# Replacements in a minibinder against the HigA family addiction module antidote protein

Target sequence: MSNDKKTIKEMRANEMTPAFPTHPGDVLKDEIEYRGISQRQLAEEMGIAYSALNEILNARRPVTEKTALLFEAALGVNAEPLLKMQMGYNLQSTKNDSTFMARLAKVRRVAAAL

Starting binder sequence: SSEALRKKIQKVYLLFLINPEQYNDDYIKMLKDLKKEAKEAGSKEAEEQADEYLEKMEEIKKALQ

Structure prediction before any mutation:
């Protein structure tokens, strides 16, 4: 019974995870294109280097708490969903690291051994 | 299923989440249009994904009232 409840909860959690890990920068890039705002305009308004913004929008640099708030101030978007997207992207990227996942499986086996 | 279409559907949902509430109906309409495109393309997986997101969007919209 408890084993079945655990499995069902794991399946539901996985089903609620986005099918494709999405970096918040990819969503923001589409948003500024829709609004007709250039990356250079946005970087100037946010007070950050163009290269830093470009790296975020191309998923090479994470959205941090500071940059999420800058996006909110500049674009009127909600910072919290951006951070949640970044956390989900980071977690999925880590789950794709087979070396780390092998380490994690060993930890789980030790914890489950009685 | 069409991976490109499923990616578009997910991106519209994420845009809904980050934008102010006044745009909620615009994104719901966009997702409904993508669902129609998925149906016409025969992509059951994309159609189901669109339905799941539309249900979530309506729940969020209702919770904000």
């Amino acid at each position: 019974m408890s084993n079945d409840k655990k499995t069902i909860k794991e399946m539901r959690a996985n089903e609620m995870t986005p099918a494709f890990p999405t970096h918040p920068g990819d969503v923001l890039k589409d948003e500024i294109e829709y609004r007709g705002i250039s990356q250079r305009q946005l970087a100037e308004e946010m007070g950050i280097a163009y290269s830093a913004l470009n790296e975020i929008l191309n998923a090479r640099r994470p959205v941090t708490e500071k940059t999420a708030l800058l996006f909110e101030a500049a674009l009127g978007v909600n910072a919290e969903p951006l951070l949640k997207m970044q956390m989900g992207y980071n977690l999925q990227s880590t789950k794709n690291d087979s070396t780390f996942m092998a380490r994690l499986a060993k930890v789980r086996r030790v914890a489950a051994a009685l | 299923s069409s991976e490109a279409l499923r990616k578009k559907i997910q991106k519209v949902y994420l845009l809904f989440l980050i934008n102010p509430e006044q745009y909620n109906d615009d994104y719901i309409k966009m997702l409904k249009d993508l669902k129609k495109e998925a149906k016409e393309a025969g992509s059951k997986e994309a159609e189901e994904q669109a339905d799941e997101y539309l249900e979530k969007m309506e729940e969020i919209k209702k919770a904000l009232q």

Every structure here, and every gain, loss or neutral effect, was computed rather than measured.

## Arginine 6 to valine

Replacing binder arginine 6 with valine was predicted to be neutral. Either side chain, on the first helix, rested against target Phe20, so this contact did not appear to need a charge. The starting design was retained.

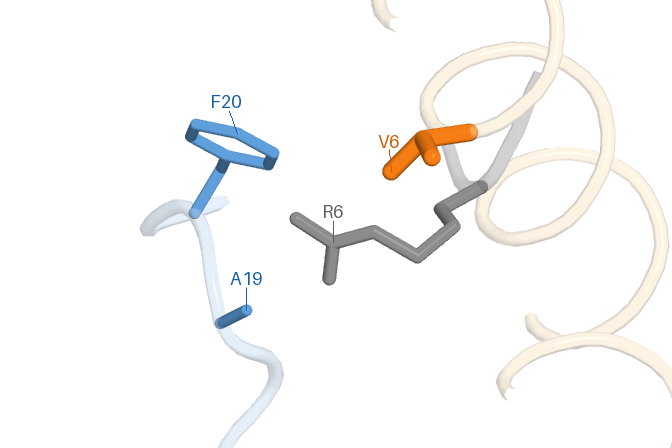
Arginine 6 to valine near target Ala19 and Phe20, with the old side chain gray, the new one orange and target residues blue. The close-ups each come from a single predicted structure, whose polar contacts are dashed; the text counts only contacts that most of the models share.

## Proline 20 to serine and lysine 56 to phenylalanine

Changing proline 20 to serine and lysine 56 to phenylalanine left the modelled interaction about the same. Binder loop position 20 only grazed the target in either form. On the third helix, Phe56 gained packing against target Arg12 and Met16, but the added contacts brought no net advantage, and neither replacement was kept.

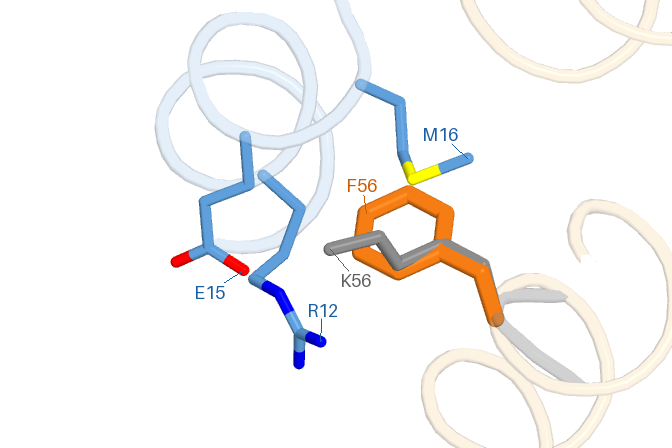
Lysine 56 to phenylalanine near target Arg12, Glu15 and Met16, with the old binder overlaid on the new pose.

## Glutamate 3 to lysine and lysine 56 to arginine

The calculation was indifferent to glutamate 3 to lysine with lysine 56 to arginine. Binder position 3 lay against target Phe20 with either charge, and position 56 still had no stable partner. Both replacements were set aside.

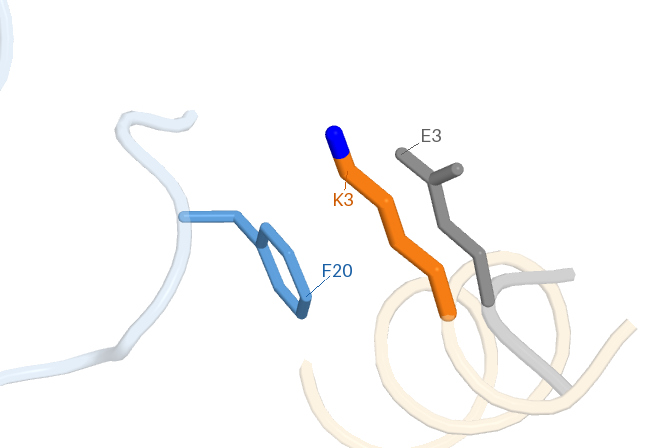
Glutamate 3 to lysine beside target Phe20.

## Lysine 11 to tyrosine and tyrosine 27 to asparagine

The mutant combining lysine 11 to tyrosine and tyrosine 27 to asparagine was expected to be a weaker binder and was dropped. Binder Lys11 had formed salt bridges with target Asp26 and Asp30, while binder Tyr27 had hydrogen-bonded to target Glu31. Losing partners for these acidic residues was a plausible cause, but the mutant could not be placed reliably on the target.

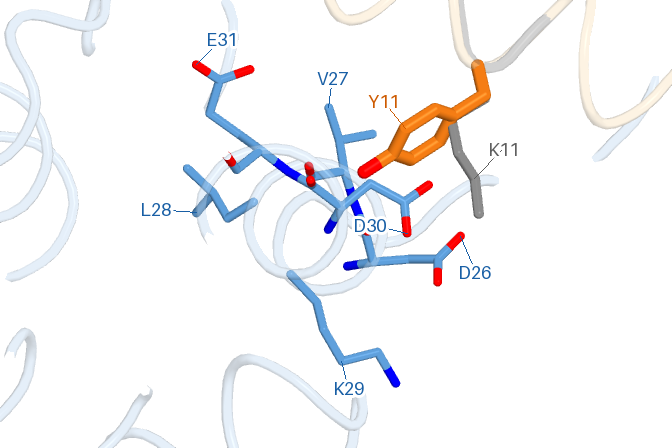
Lysine 11 to tyrosine near target Asp26, Asp30 and Glu31, with the mutant overlaid on the earlier pose.

## Lysine 11 to serine and isoleucine 18 to leucine

Lysine 11 to serine with isoleucine 18 to leucine was predicted to be deleterious and was not kept. Short, uncharged serine could not reproduce the lysine's salt bridges, and leucine might have altered the fit of binder Ile18 against target Val77 and Leu82. The new binding geometry was uncertain, and neither replacement could be singled out.

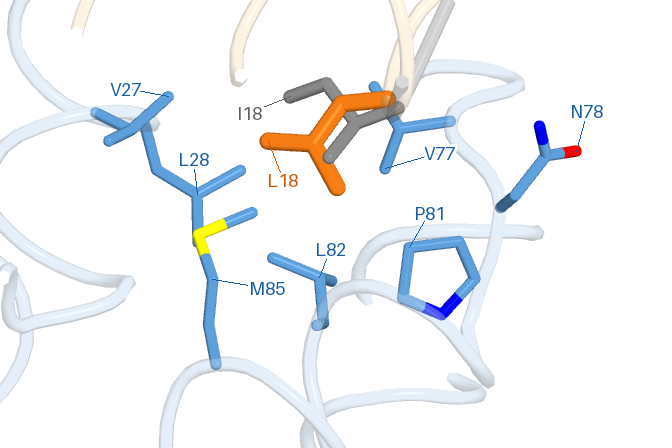
Isoleucine 18 to leucine near target Val77, Asn78 and Leu82.

## Leucine 15 to arginine

With leucine 15 changed to arginine, the modelled interaction got stronger. This first-helix leucine had lain against target Val27 and Glu31, offering nothing to the glutamate's charge. Arginine kept the Val27 contact, reached target Tyr34 and formed a salt bridge with Glu31. Its long chain and positive tip probably suited this partly hydrophobic, partly acidic surface. The mutant became the best design so far.

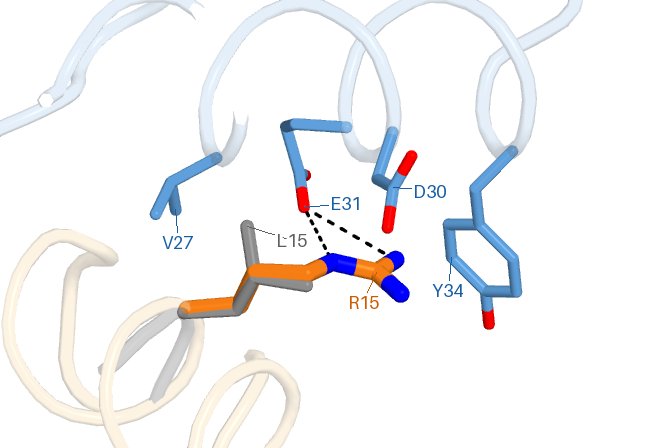
Leucine 15 to arginine near target Val27, Asp30, Glu31 and Tyr34, with the old binder overlaid on the new pose.

## Asparagine 24 to aspartate

Asparagine 24 to aspartate was predicted to be neutral. Neither residue at this second-helix position held a lasting contact with the target, and asparagine stayed.

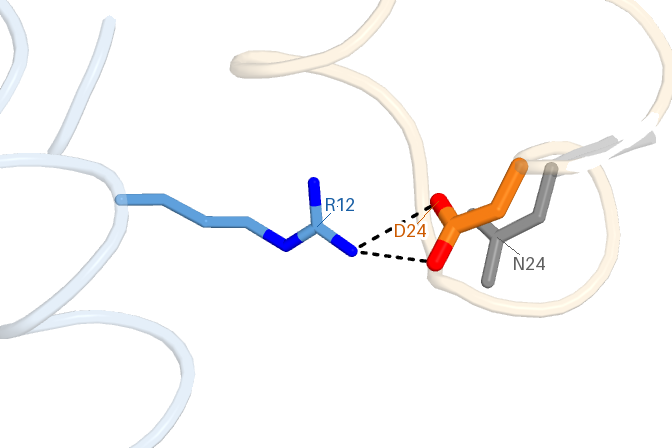
Asparagine 24 to aspartate, shown with target Arg12.

## Leucine 14 to tyrosine

Changing leucine 14 to tyrosine made no clear difference to predicted binding. The larger ring preserved first-helix packing against target Thr22, Val27 and Met85 and extended to Met16 and Pro18. Wider contact was not enough, and the replacement was not adopted here.

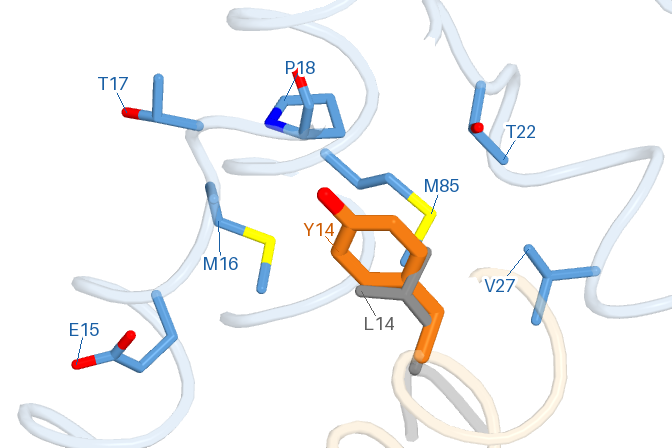
Leucine 14 to tyrosine among target Met16, Pro18, Thr22, Val27 and Met85.

## Leucine 64 to glutamine

The calculation favored leucine 64 to glutamine. Near the end of the third helix, leucine had lacked a stable partner, and glutamine only brushed target Ile8, which explained little. The gain may have been indirect, since binder Phe16 acquired packing and a backbone hydrogen bond with target Arg12, and binder Leu14 reached target Pro18. Gln64 was carried forward with Arg15.

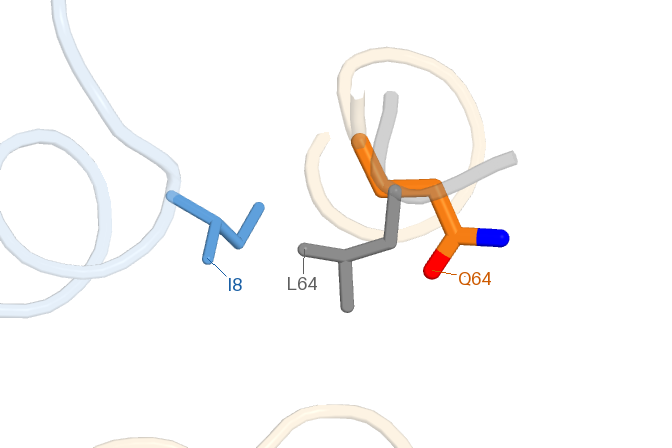
Leucine 64 to glutamine beside target Ile8.

## Asparagine 19 to glycine

Asparagine 19 to glycine was expected to leave binding about the same. This loop position lost hydrogen bonds to target Arg12 and Arg35. New backbone hydrogen bonds from binder Leu17 to target Arg12 and from binder Ile18 to target Asn78 may have compensated. Asparagine was retained.

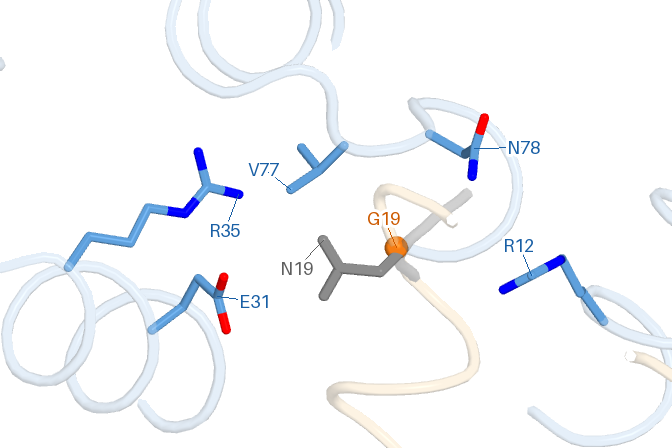
Asparagine 19 to glycine near target Arg12, Glu31, Arg35 and Asn78.

## Leucine 14 to tyrosine and asparagine 24 to serine

Leucine 14 to tyrosine together with asparagine 24 to serine weakened the modelled interaction. Binder Tyr14 lacked the contacts that leucine now made with target Met16 and Pro18. Target Arg12 lost both a hydrogen bond from binder Asn24 and its contacts with binder Phe16. Either replacement could have been responsible, and both were discarded.

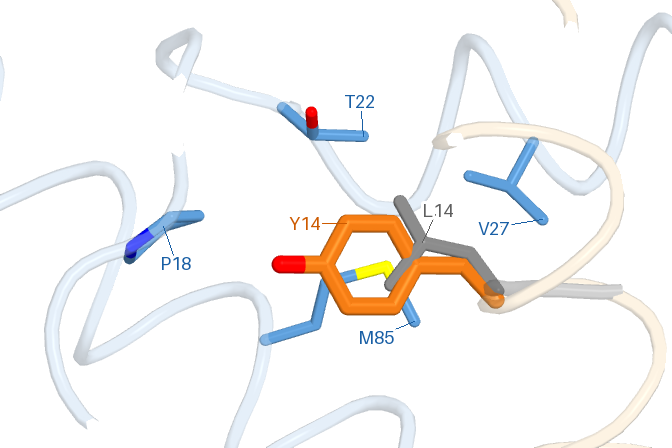
Leucine 14 to tyrosine near target Pro18, Thr22, Val27 and Met85, with the old binder overlaid on the new pose.

## Arginine 6 to methionine and leucine 14 to tyrosine

Arginine 6 to methionine with leucine 14 to tyrosine was predicted to be beneficial, and both entered the best design so far. The contacts did not explain why. Binder Met6 lay against target Phe20 as arginine had, while binder Tyr14 kept target Thr22, Val27 and Met85 but lost Met16 and Pro18. Neither replacement was tested alone in this background, so the credit belonged to the pair.

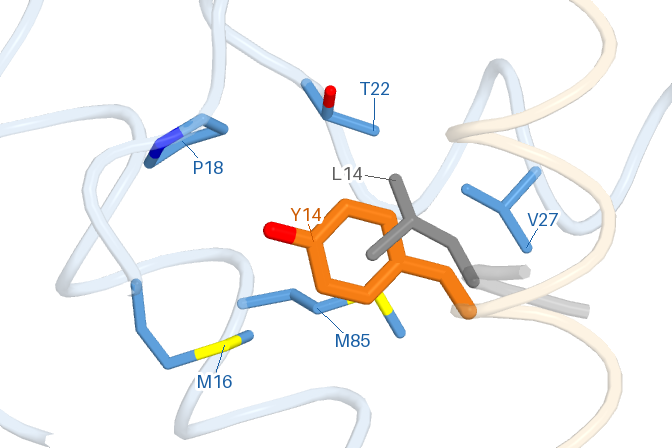
Leucine 14 to tyrosine with target Met16, Pro18, Thr22, Val27 and Met85.

## Glutamine 10 to glutamate and lysine 11 to methionine

Glutamine 10 to glutamate with lysine 11 to methionine was strongly disfavored by the calculation and was rejected. Binder Glu10 still hydrogen-bonded to target Thr22, but no longer to the backbone of Ala19 and Phe20. Binder Met11 touched target Asp26 and Asp30 without salt bridges. The binder also shifted, taking its residues 3, 6 and 7 off target Phe20. Removing a hydrogen-bond donor and a positive charge together probably loosened the first helix's anchoring.

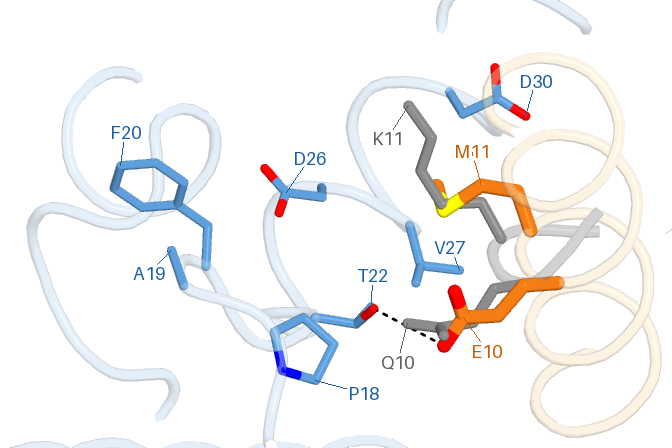
Glutamine 10 to glutamate and lysine 11 to methionine near target Ala19, Phe20, Thr22, Asp26 and Asp30.

## Asparagine 24 to aspartate in the updated background

Tried on the current design, asparagine 24 to aspartate was expected to give a much weaker binder and was not kept. Neither residue engaged the target steadily, so the contacts offered no reason why a previously neutral replacement now cost so much.

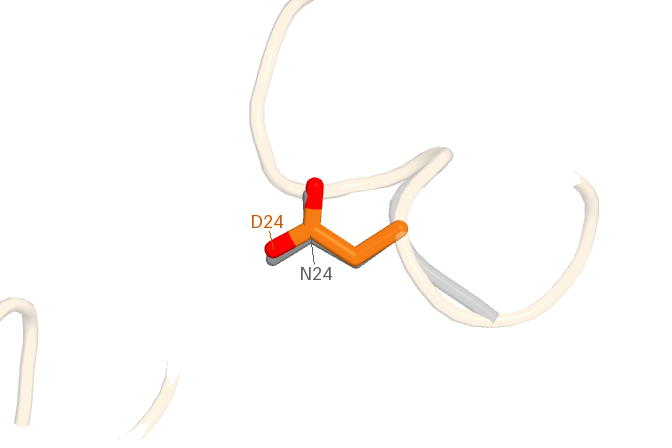
Asparagine 24 to aspartate, with the old binder overlaid on the new pose and no target residue near enough to draw.

## Asparagine 19 to glutamate

Changing asparagine 19 to glutamate made the modelled interaction much weaker. The binder's neutral amide had hydrogen-bonded to both target Glu31 and Arg35. Glutamate formed a salt bridge with Arg35 but brought a negative charge beside Glu31. Since glycine had been tolerated earlier, repulsion seemed a likelier cause than loss of the amide. Asparagine stayed.

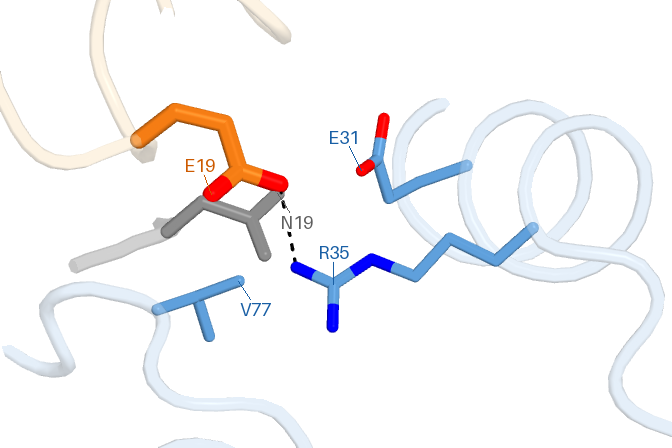
Asparagine 19 to glutamate near target Glu31, Arg35 and Val77.

## Glutamate 3 to valine and tyrosine 27 to valine

Glutamate 3 to valine with tyrosine 27 to valine was predicted to be highly deleterious and was dropped. Binder Val3 still met target Phe20, but binder Val27 could not supply the tyrosine's hydrogen bond to target Glu31. The binder moved, and although its Tyr23 took over that bond, its Gln10 lost the bond to target Ala19. This suggested a role for the original tyrosine without isolating it.

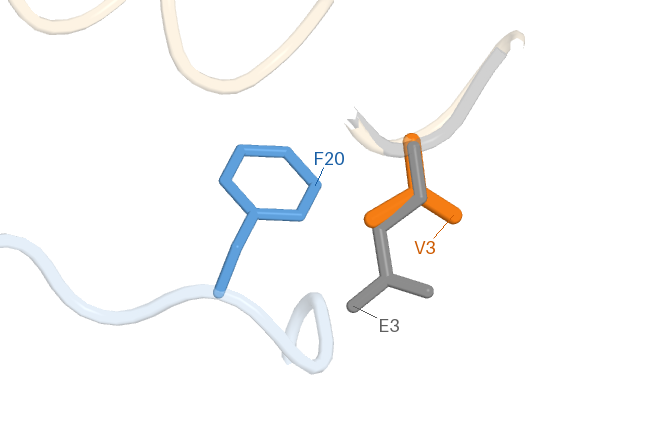
Glutamate 3 to valine beside target Phe20, with the old binder overlaid on the new pose.

## Asparagine 24 to aspartate and leucine 31 to glutamine

Asparagine 24 to aspartate with leucine 31 to glutamine was favored by the calculation, and both were carried forward. Binder Asp24 now formed a salt bridge with target Lys9, while position 31, also on the second helix, had no stable target partner before or after. Aspartate alone had been strongly disfavored in this same background, so Gln31 made the difference between the two mutants, perhaps by altering how the helix sat.

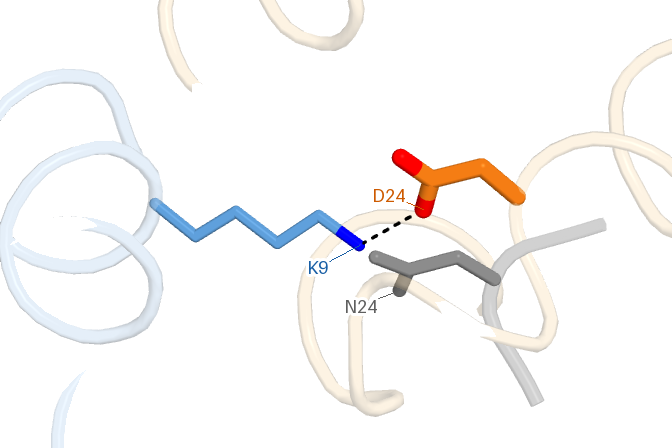
Asparagine 24 to aspartate beside target Lys9.

## Tyrosine 14 to leucine and arginine 15 to leucine

Reverting tyrosine 14 to leucine and arginine 15 to leucine gave a much weaker modelled interaction. Binder Leu14 traded target Pro18 for Met16, while binder Leu15 lost the salt bridge to target Glu31 and packing against Asp30 and Tyr34. This agreed with arginine's earlier benefit, although both reversions may have contributed. Neither was kept.

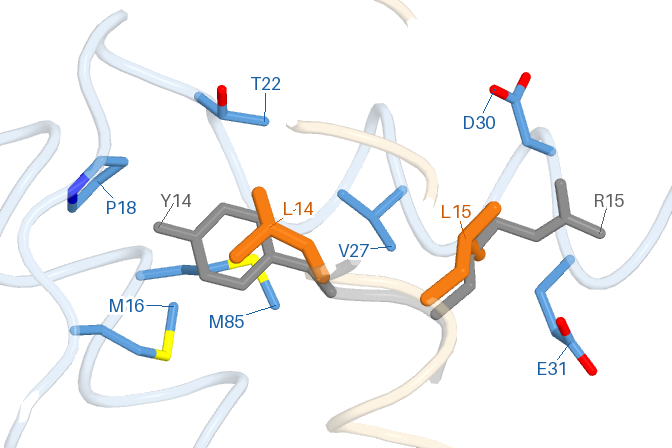
Tyrosine 14 to leucine and arginine 15 to leucine near target Met16, Pro18, Val27, Asp30 and Glu31.

## Glutamine 10 to methionine

Glutamine 10 to methionine was predicted to be deleterious. Methionine fitted against target Pro18, Phe20 and Thr22, but lost the hydrogen bonds to Thr22 and the backbone of Ala19 and Phe20. Packing apparently could not substitute for the amide's bonds, and glutamine was retained.

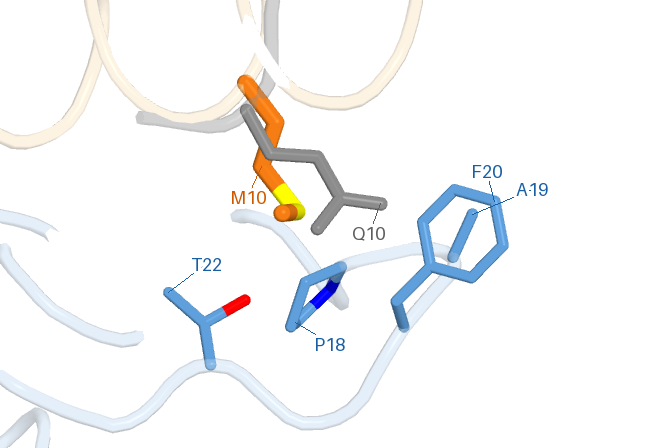
Glutamine 10 to methionine near target Pro18, Ala19, Phe20 and Thr22.

## The final design

The best design overall was expected to be a much stronger binder than the start, and its interface was predicted with confidence. It carried arginine 6 to methionine, leucine 14 to tyrosine, leucine 15 to arginine, asparagine 24 to aspartate, leucine 31 to glutamine and leucine 64 to glutamine.

Final binder sequence: SSEALMKKIQKVYYRFLINPEQYDDDYIKMQKDLKKEAKEAGSKEAEEQADEYLEKMEEIKKAQQ

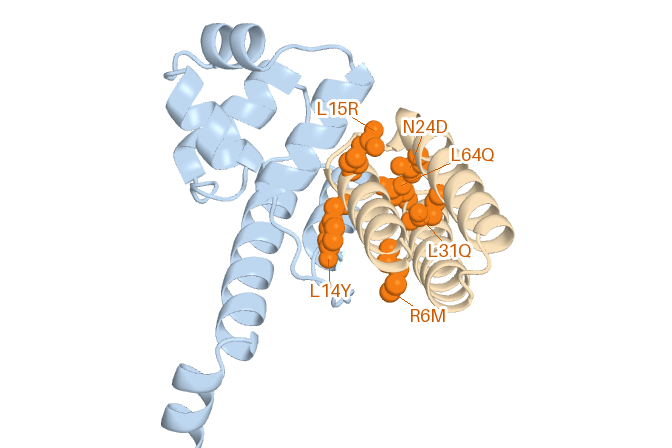
The final complex, with the target pale blue, the binder pale orange and side chains that differ from the start as orange spheres.

## What this target wants from a binder

The predictions favored a first helix offering positive charges and hydrogen bonds. Binder Lys11 paired with target Asp26 and Asp30, binder Arg15 with target Glu31, and binder Gln10 with target Thr22 and the nearby backbone. Outside that helix, the binder's neutral, polar Asn19 and Tyr27 also bonded to target Glu31.

Hydrophobic packing surrounded these bonds. Binder position 14 accepted leucine or tyrosine against target Val27 and Met85, depending on the accompanying replacements, and binder Ile18 covered target Val77 and Leu82. Binder positions 3 and 6 tolerated varied side chains against target Phe20. At the binder's periphery, Gln64 was favored, and Asp24 was favored only alongside Gln31.

The calculations argued against a negative charge at binder position 19 and against losing the amide at position 10. Every mutant that removed binder Lys11, Arg15 or Tyr27 was also disfavored, although each carried a second replacement.